# Substitutions in a minibinder against a YlxR family protein

The target was a YlxR family protein from Mycoplasmatota, possibly a single domain of it. The site lay on a largely helical surface in the C-terminal half of the chain, where nonpolar side chains sit among acidic and basic ones.

Target sequence: MKNEINYTRKCIATNQIVPINQLVRFDFVRSTNTVTLDLQKDKKGRGAYFIPATKNWELICKSRALNRTFKANISKETYEELFKQLQEVLHEQEK

Starting 83-residue minibinder: QQEEEDFSDLYEFLQSPALQKWAKENPDKYKENKEKAKKFAKKQGIPEKRAFAMQMMMVKPYDDYRAEMAKKKGKKGKKQQQQ

This is the structural model for those sequences.
């Protein structure tokens, strides 16, 4: 099945295009104006992806990249909740 | 060459009057964020100052700071004023 082959997306923090298995997906639902982590990549909302390095999350927070990507006002409480959940996933980038 | 921090604007934010006012108004939250930053910095192996800046991007004064930065960059009114 083609769904098992290497599928690529752009990281919203770095603009690098990498295989989907190296990315974390955010899922946005317009009716509730909510962003959640979609670790299984099976939610039906609008998606955005990033390489889960600590520096990349810093860039997303600094620029409010989710707000621009989803064209929505994403609350600071949402960013804080995402950060809490991401602490298990974020890695320090190797040199 | 030494490592360079790309986040000098964030360090300016940490010293801004808006943040210092918020810190006076929210001393318990300020202390909590500082403690969270210490734990995260140790876990990730990053400087505590950087981890603290990350925590402080989640408070309201940072949104105000971002708006001020956008105003300075967009002197020609790219942002358009409110009606």

Nothing was tested at the bench, so all structures and changes in binding are computational predictions. Each step was made on the best design so far and compared with it.

## Step 1: Arg50→Asp

Placing aspartate at position 50, in binder helix 4, greatly reduced predicted binding. Arg50 had formed a salt bridge with target Glu58. The variant could not be placed reliably, plausibly because an attraction had become a repulsion between acids.

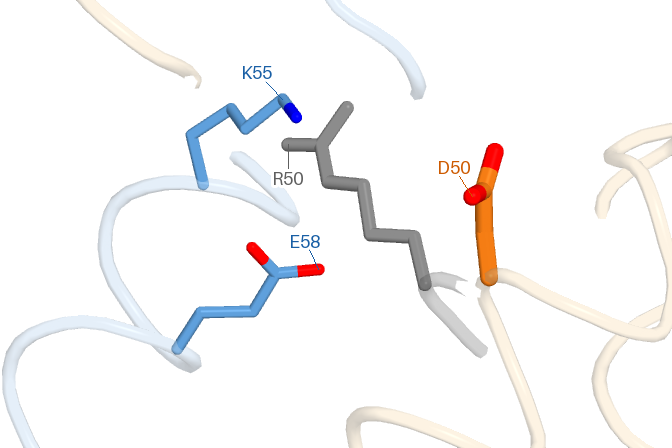
Arg50→Asp near target Lys55 and Glu58, with the old side chain gray, the new one orange and target residues blue. Here and below, any dashes link polar atoms that lie close in one sampled model; the discussion ignores those that don't recur across predictions.

## Step 2: Lys43→Arg, Met58→Val and Lys73→Arg

Predicted binding was reduced by these three substitutions. In the binder loop after helix 4, Met58 had lain against target Trp57, Cys61, Tyr79, Glu80 and Phe83; the shorter valine no longer reached Trp57. Arg43 in helix 3 met target Glu88, while position 73 in helix 5 stayed uninvolved. Binder Lys36 also lost its salt bridge to Glu80, although Asp63 gained one to Lys76. Poorer filling at position 58 may have contributed.

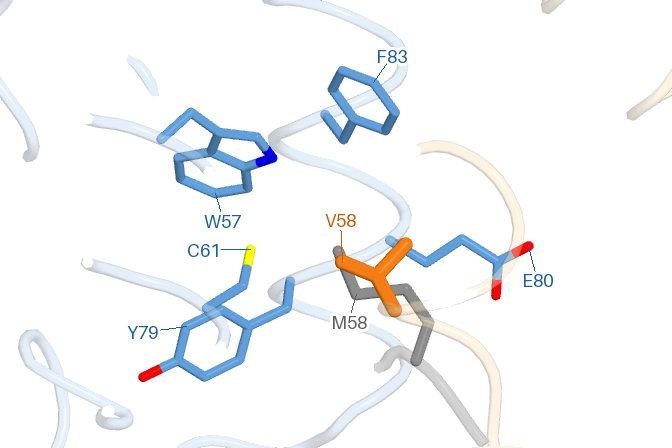
Met58→Val beside target Trp57, Cys61, Tyr79, Glu80 and Phe83.

## Step 3: Phe40→Leu, Lys43→Arg and Met58→Val

This combination sharply reduced predicted binding and left the pose uncertain. Phe40, in binder helix 3, had covered target Thr54, Phe83, Gln87 and Leu90. Shrinking it and Met58 together may have removed too much nonpolar contact.

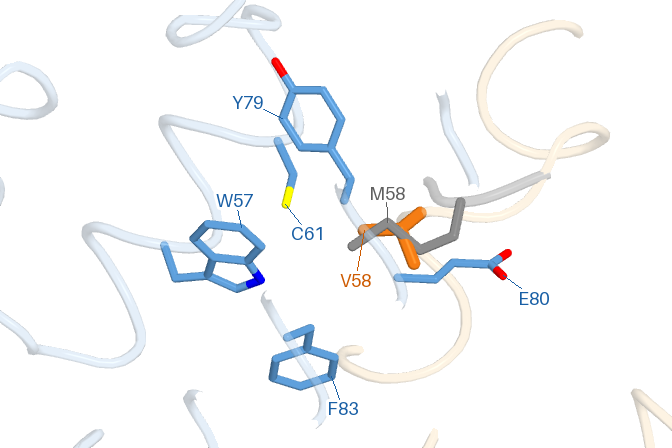
Met58→Val with target Trp57, Cys61, Tyr79, Glu80 and Phe83.

## Step 4: Lys43→Arg, Arg50→Lys and Arg66→Met

Predicted binding was greatly reduced with this trio, and no dependable complex emerged. Arg66, in binder helix 5, had hydrogen-bonded to the backbone of target Lys62 and Ser63, which methionine's side chain cannot do. Lys50 kept the charge but lacked arginine's reach toward Glu58. Either change could have mattered.

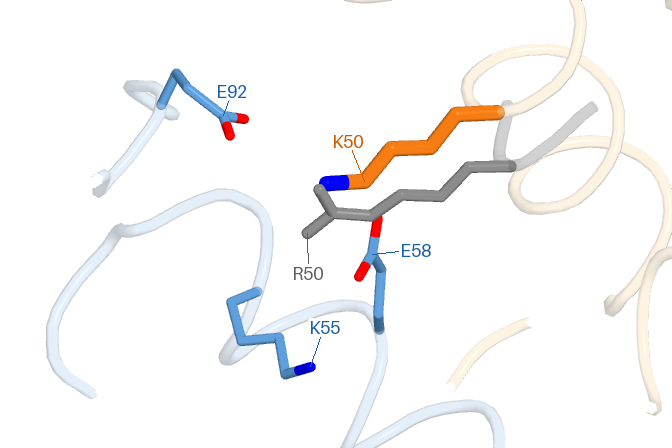
Arg50→Lys near target Lys55, Glu58 and Glu92.

## Step 5: Met58→Val and Val59→Ser

Substituting these neighbouring loop residues reduced predicted binding, with no reliable placement. Binder Val59 had only grazed target Lys76, so losing the broad packing of Met58 seemed the likelier cause.

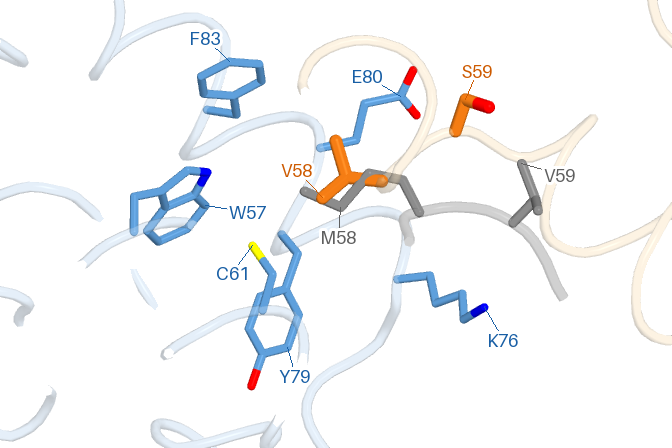
Met58→Val and Val59→Ser beside target Trp57, Cys61, Lys76, Tyr79, Glu80 and Phe83.

## Step 6: Asn33→Lys, Lys39→Ala and Lys43→Arg

These helix 3 substitutions improved predicted binding, and all were carried forward. Where Asn33 had made no lasting contact, lysine formed a salt bridge with target Glu80. Arg43 hydrogen-bonded to target Gln87, which Lys43 had only brushed, and position 39 remained uninvolved. The new polar contacts probably outweighed binder Lys60 easing off Lys76, though no single substitution could be credited.

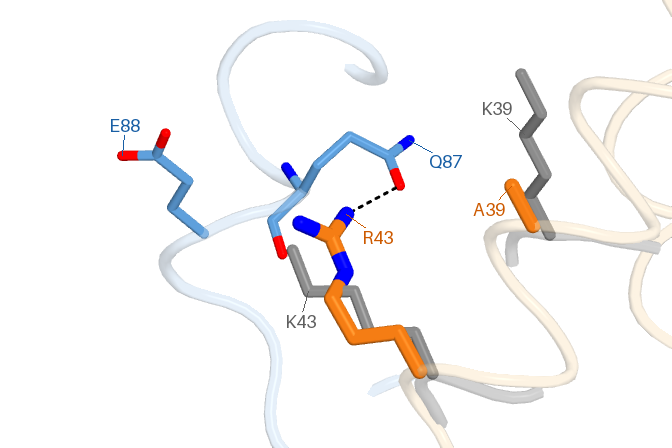
Lys43→Arg and Lys39→Ala with target Gln87 and Glu88.

## Step 7: Lys60→Arg and Tyr62→Arg

With both arginines in helix 5, predicted binding was strongly reduced and the pose became doubtful. Binder Tyr62 had rested on target Lys62 and Arg64 and hydrogen-bonded to the Lys62 backbone, whereas Lys60 hardly met Lys76. Extra positive charge probably suited this basic patch poorly.

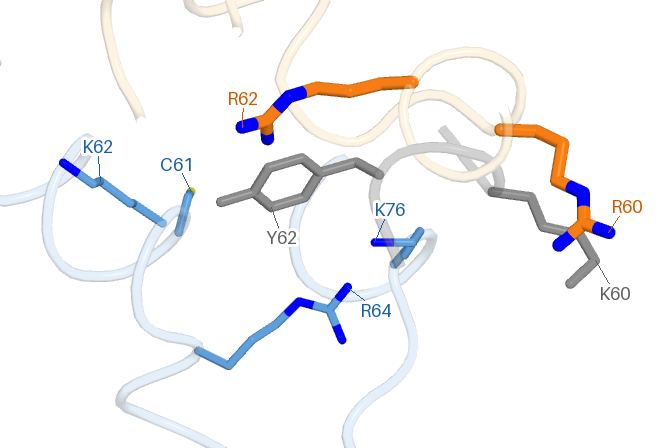
Tyr62→Arg and Lys60→Arg near target Cys61, Lys62, Arg64 and Lys76.

## Step 8: Phe40→Lys

Lysine at position 40 greatly reduced predicted binding, yielding no trustworthy pose. The binder's ring had packed against target Thr54, Phe83 and Gln87, and burying a charge on that partly nonpolar surface was presumably costly.

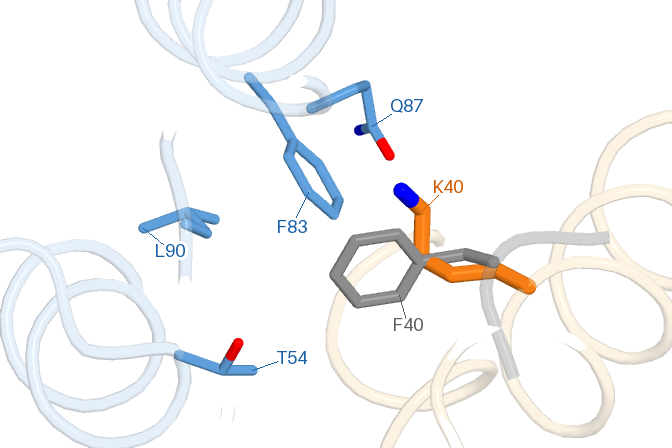
Phe40→Lys, laid onto the earlier design's pose, with target Thr54, Phe83, Gln87 and Leu90.

## Step 9: Phe7→Met

Predicted binding was essentially unchanged by methionine at position 7, in the binder's N-terminal loop, and it was not kept. Phe7 had contacted target Lys55, Glu58, Leu59 and Lys62, while methionine only skimmed Glu58. That packing apparently contributed little.

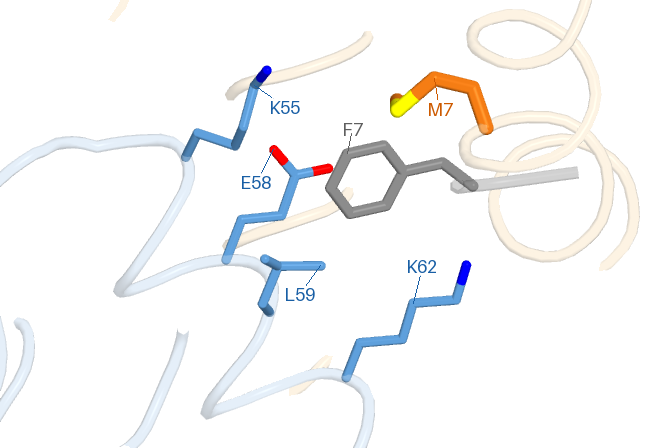
Phe7→Met beside target Lys55, Glu58, Leu59 and Lys62.

## Step 10: Met58→Leu, Val59→Gln and Arg66→Asp

Together, these substitutions reduced predicted binding. Leu58 retained methionine's partners, and Gln59 gained a hydrogen bond to target Glu80. However, Asp66 gave up arginine's bonds to the backbone of target Lys62 and Ser63, and binder Tyr62 also let go of Lys62. These losses may have outweighed a new salt bridge from binder Asp63 to Lys76.

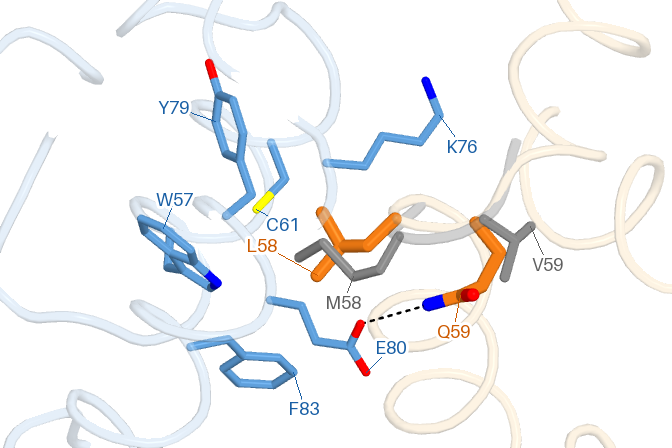
Met58→Leu and Val59→Gln near target Trp57, Cys61, Lys76, Tyr79, Glu80 and Phe83.

## Step 11: Val59→Ser

On its own, serine at position 59 improved predicted binding and was retained. It made only slight contact with target Glu80, as valine had with Lys76, but the binder shifted. Its Glu5 now lay against target Lys62 and Arg64, with a backbone-to-backbone hydrogen bond to Lys62, while Asp6 lost a bond to that residue and Phe7 left Lys55 and Glu58. The benefit therefore seemed indirect, and it cast further suspicion on Val58 in step 5.

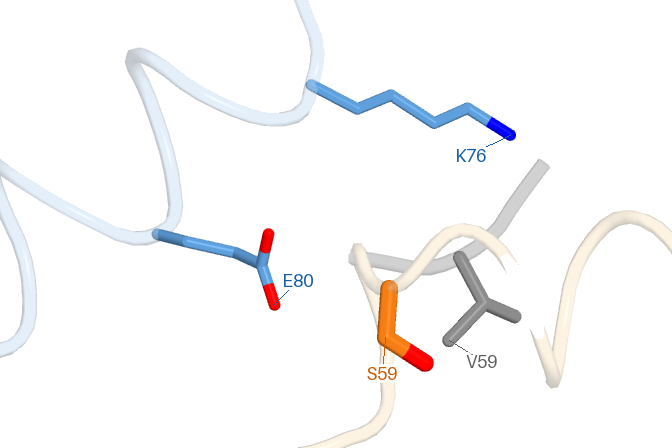
Val59→Ser near target Lys76 and Glu80.

## Step 12: Gln44→Val

Predicted binding was greatly reduced by valine at position 44, in helix 3, and the placement was unreliable. Binder Gln44 had hydrogen-bonded to target Thr54 and the Leu90 backbone. Valine could supply neither bond, which may have mattered in this sequence context.

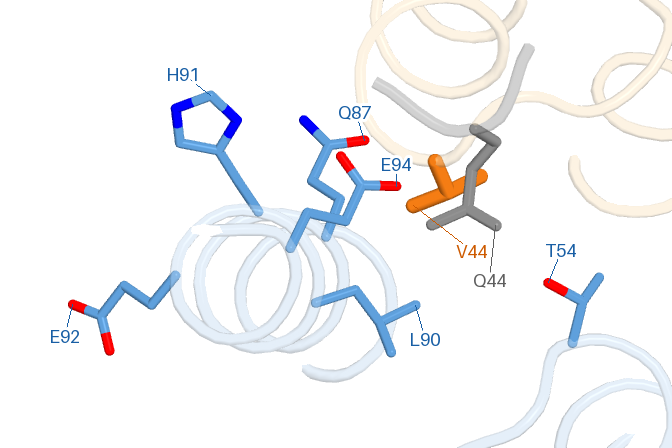
Gln44→Val with target Thr54, Gln87, Leu90, His91, Glu92 and Glu94.

## Step 13: Phe40→Leu

Leucine alone at position 40 left predicted binding about the same and was not adopted. It touched target Phe83 and Gln87 only lightly and lost Thr54 and Leu90. New contacts, from binder Gln44 to His91 and Gln55 to Gln87, may have compensated. Unlike lysine, a smaller nonpolar residue was tolerated here.

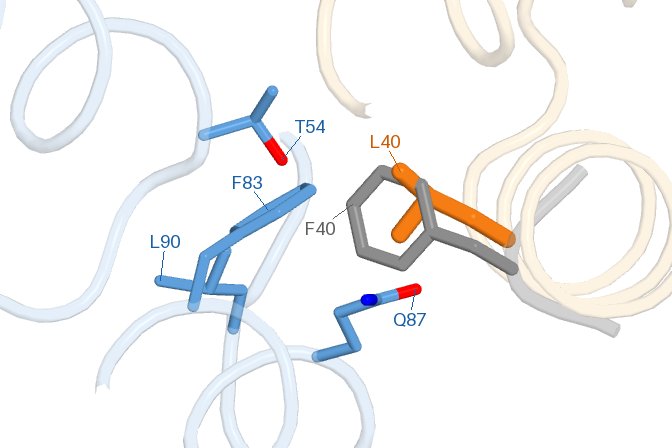
Phe40→Leu beside target Thr54, Phe83, Gln87 and Leu90.

## Step 14: Glu5→Ser, Lys36→Tyr and Gln44→Asn

This set reduced predicted binding steeply, leaving no well-defined complex. Binder Glu5 had formed salt bridges with target Arg64 and Lys76, which serine cannot make. Asparagine shortened the hydrogen-bonding side chain at 44, and tyrosine added bulk where Lys36 had scarcely reached Gln87. Their effects could not be separated.

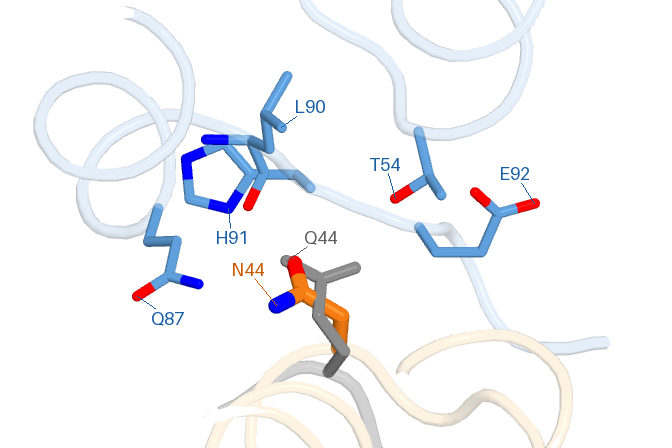
Gln44→Asn near target Thr54, Gln87, Leu90, His91 and Glu92.

## Step 15: Glu5→Gln and Met58→Phe

Predicted binding was much reduced with this pair. Neutral Gln5 kept none of glutamate's contacts, suggesting that charge had held the loop against the target. Phe58 still met target Cys61, Lys76 and Tyr79 but lost Arg64, and binder Phe7 and Met57 also shed packing.

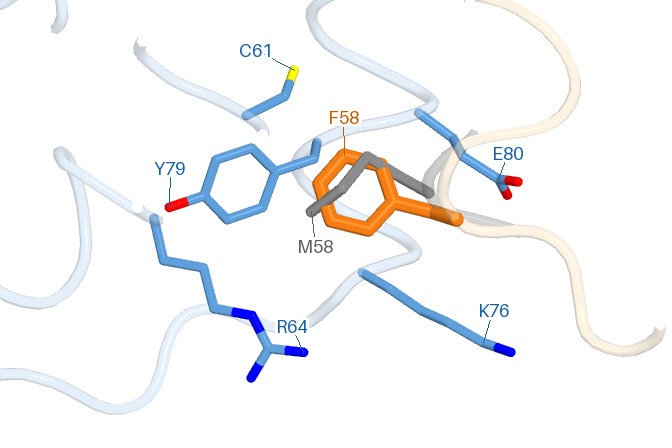
Met58→Phe beside target Cys61, Arg64, Lys76, Tyr79 and Glu80.

## Step 16: Glu5→Lys and Phe7→Ala

These N-terminal substitutions greatly reduced predicted binding, and the pose was unresolved. Binder Lys5 would probably be repelled by target Arg64 and Lys76, while alanine removed the ring that had lain on Cys61 and Lys62.

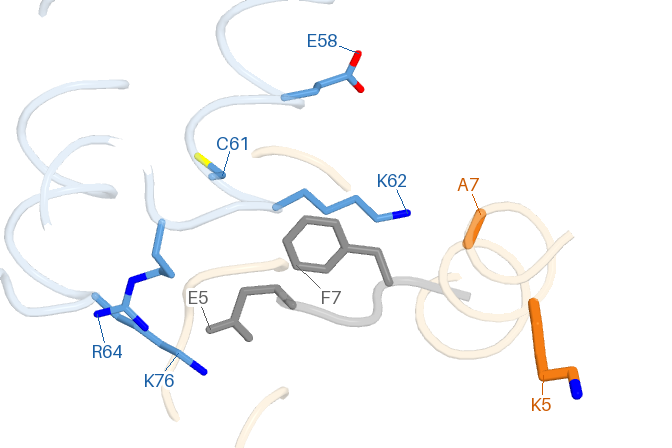
Glu5→Lys and Phe7→Ala, laid onto the earlier design's pose, with target Glu58, Cys61, Lys62, Arg64 and Lys76.

## Step 17: Lys36→Ala and Gln44→Val

Pairing alanine at 36 with valine at 44 improved predicted binding, and both were kept. Ala36, like lysine, only brushed target Gln87. Val44 traded glutamine's hydrogen bonds for light contact with Leu90, His91 and Glu92. Meanwhile, binder Arg43 bonded to the Leu90 backbone and Arg50 gained a salt bridge to Glu92. Comparison with step 12 showed that Ala36 reversed the effect of Val44, although its own contacts did not explain how.

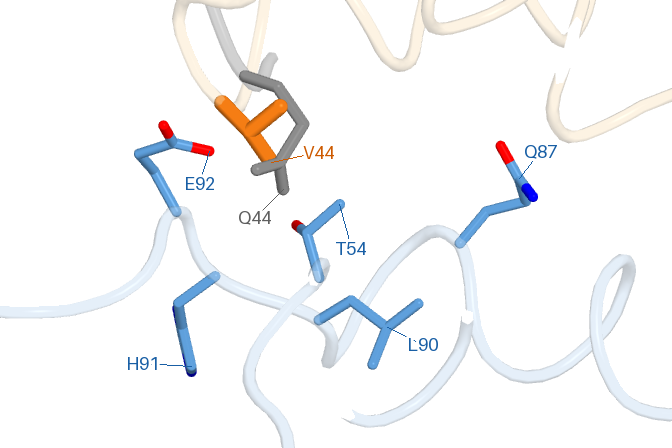
Gln44→Val with target Thr54, Gln87, Leu90, His91 and Glu92.

## The final design

The best design overall carried Asn33→Lys, Lys36→Ala, Lys39→Ala, Lys43→Arg, Gln44→Val and Val59→Ser. Its predicted binding was greatly improved over the start, and its interface was modelled with confidence.

Final sequence: QQEEEDFSDLYEFLQSPALQKWAKENPDKYKEKKEAAKAFAKRVGIPEKRAFAMQMMMSKPYDDYRAEMAKKKGKKGKKQQQQ

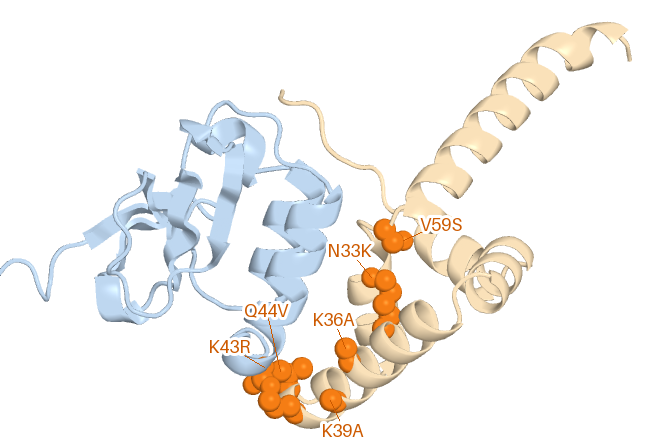
The final complex, with the target pale blue, the binder pale orange and side chains differing from the start as orange spheres.

## What the predictions favored

The modelled interface had a nonpolar centre: binder Phe40, Met54, Met57 and Met58 covered a surface including target Thr54, Cys61, Tyr79, Phe83 and Leu90. Position 40 accepted phenylalanine or leucine but not lysine. Methionine was the safest choice at 58, although its alternatives were only tried in combinations.

Around that centre, the predictions favored complementary charges: binder Arg50 facing target Glu58 and Glu92, Lys33 facing Glu80, Glu32 facing Lys84, Glu5 facing Arg64 and Lys76, and Asp63 facing Lys76. Binder Arg43 added hydrogen bonds to the backbone of target Gln87 and Leu90, and serine was preferred to valine at 59.

The predictions argued against an acid at 50, a charge buried at 40 and, less directly, losing Glu5, Tyr62 or Arg66 near the target's basic patch. Valine at 44 was favored only alongside Ala36, so such substitutions were best judged together.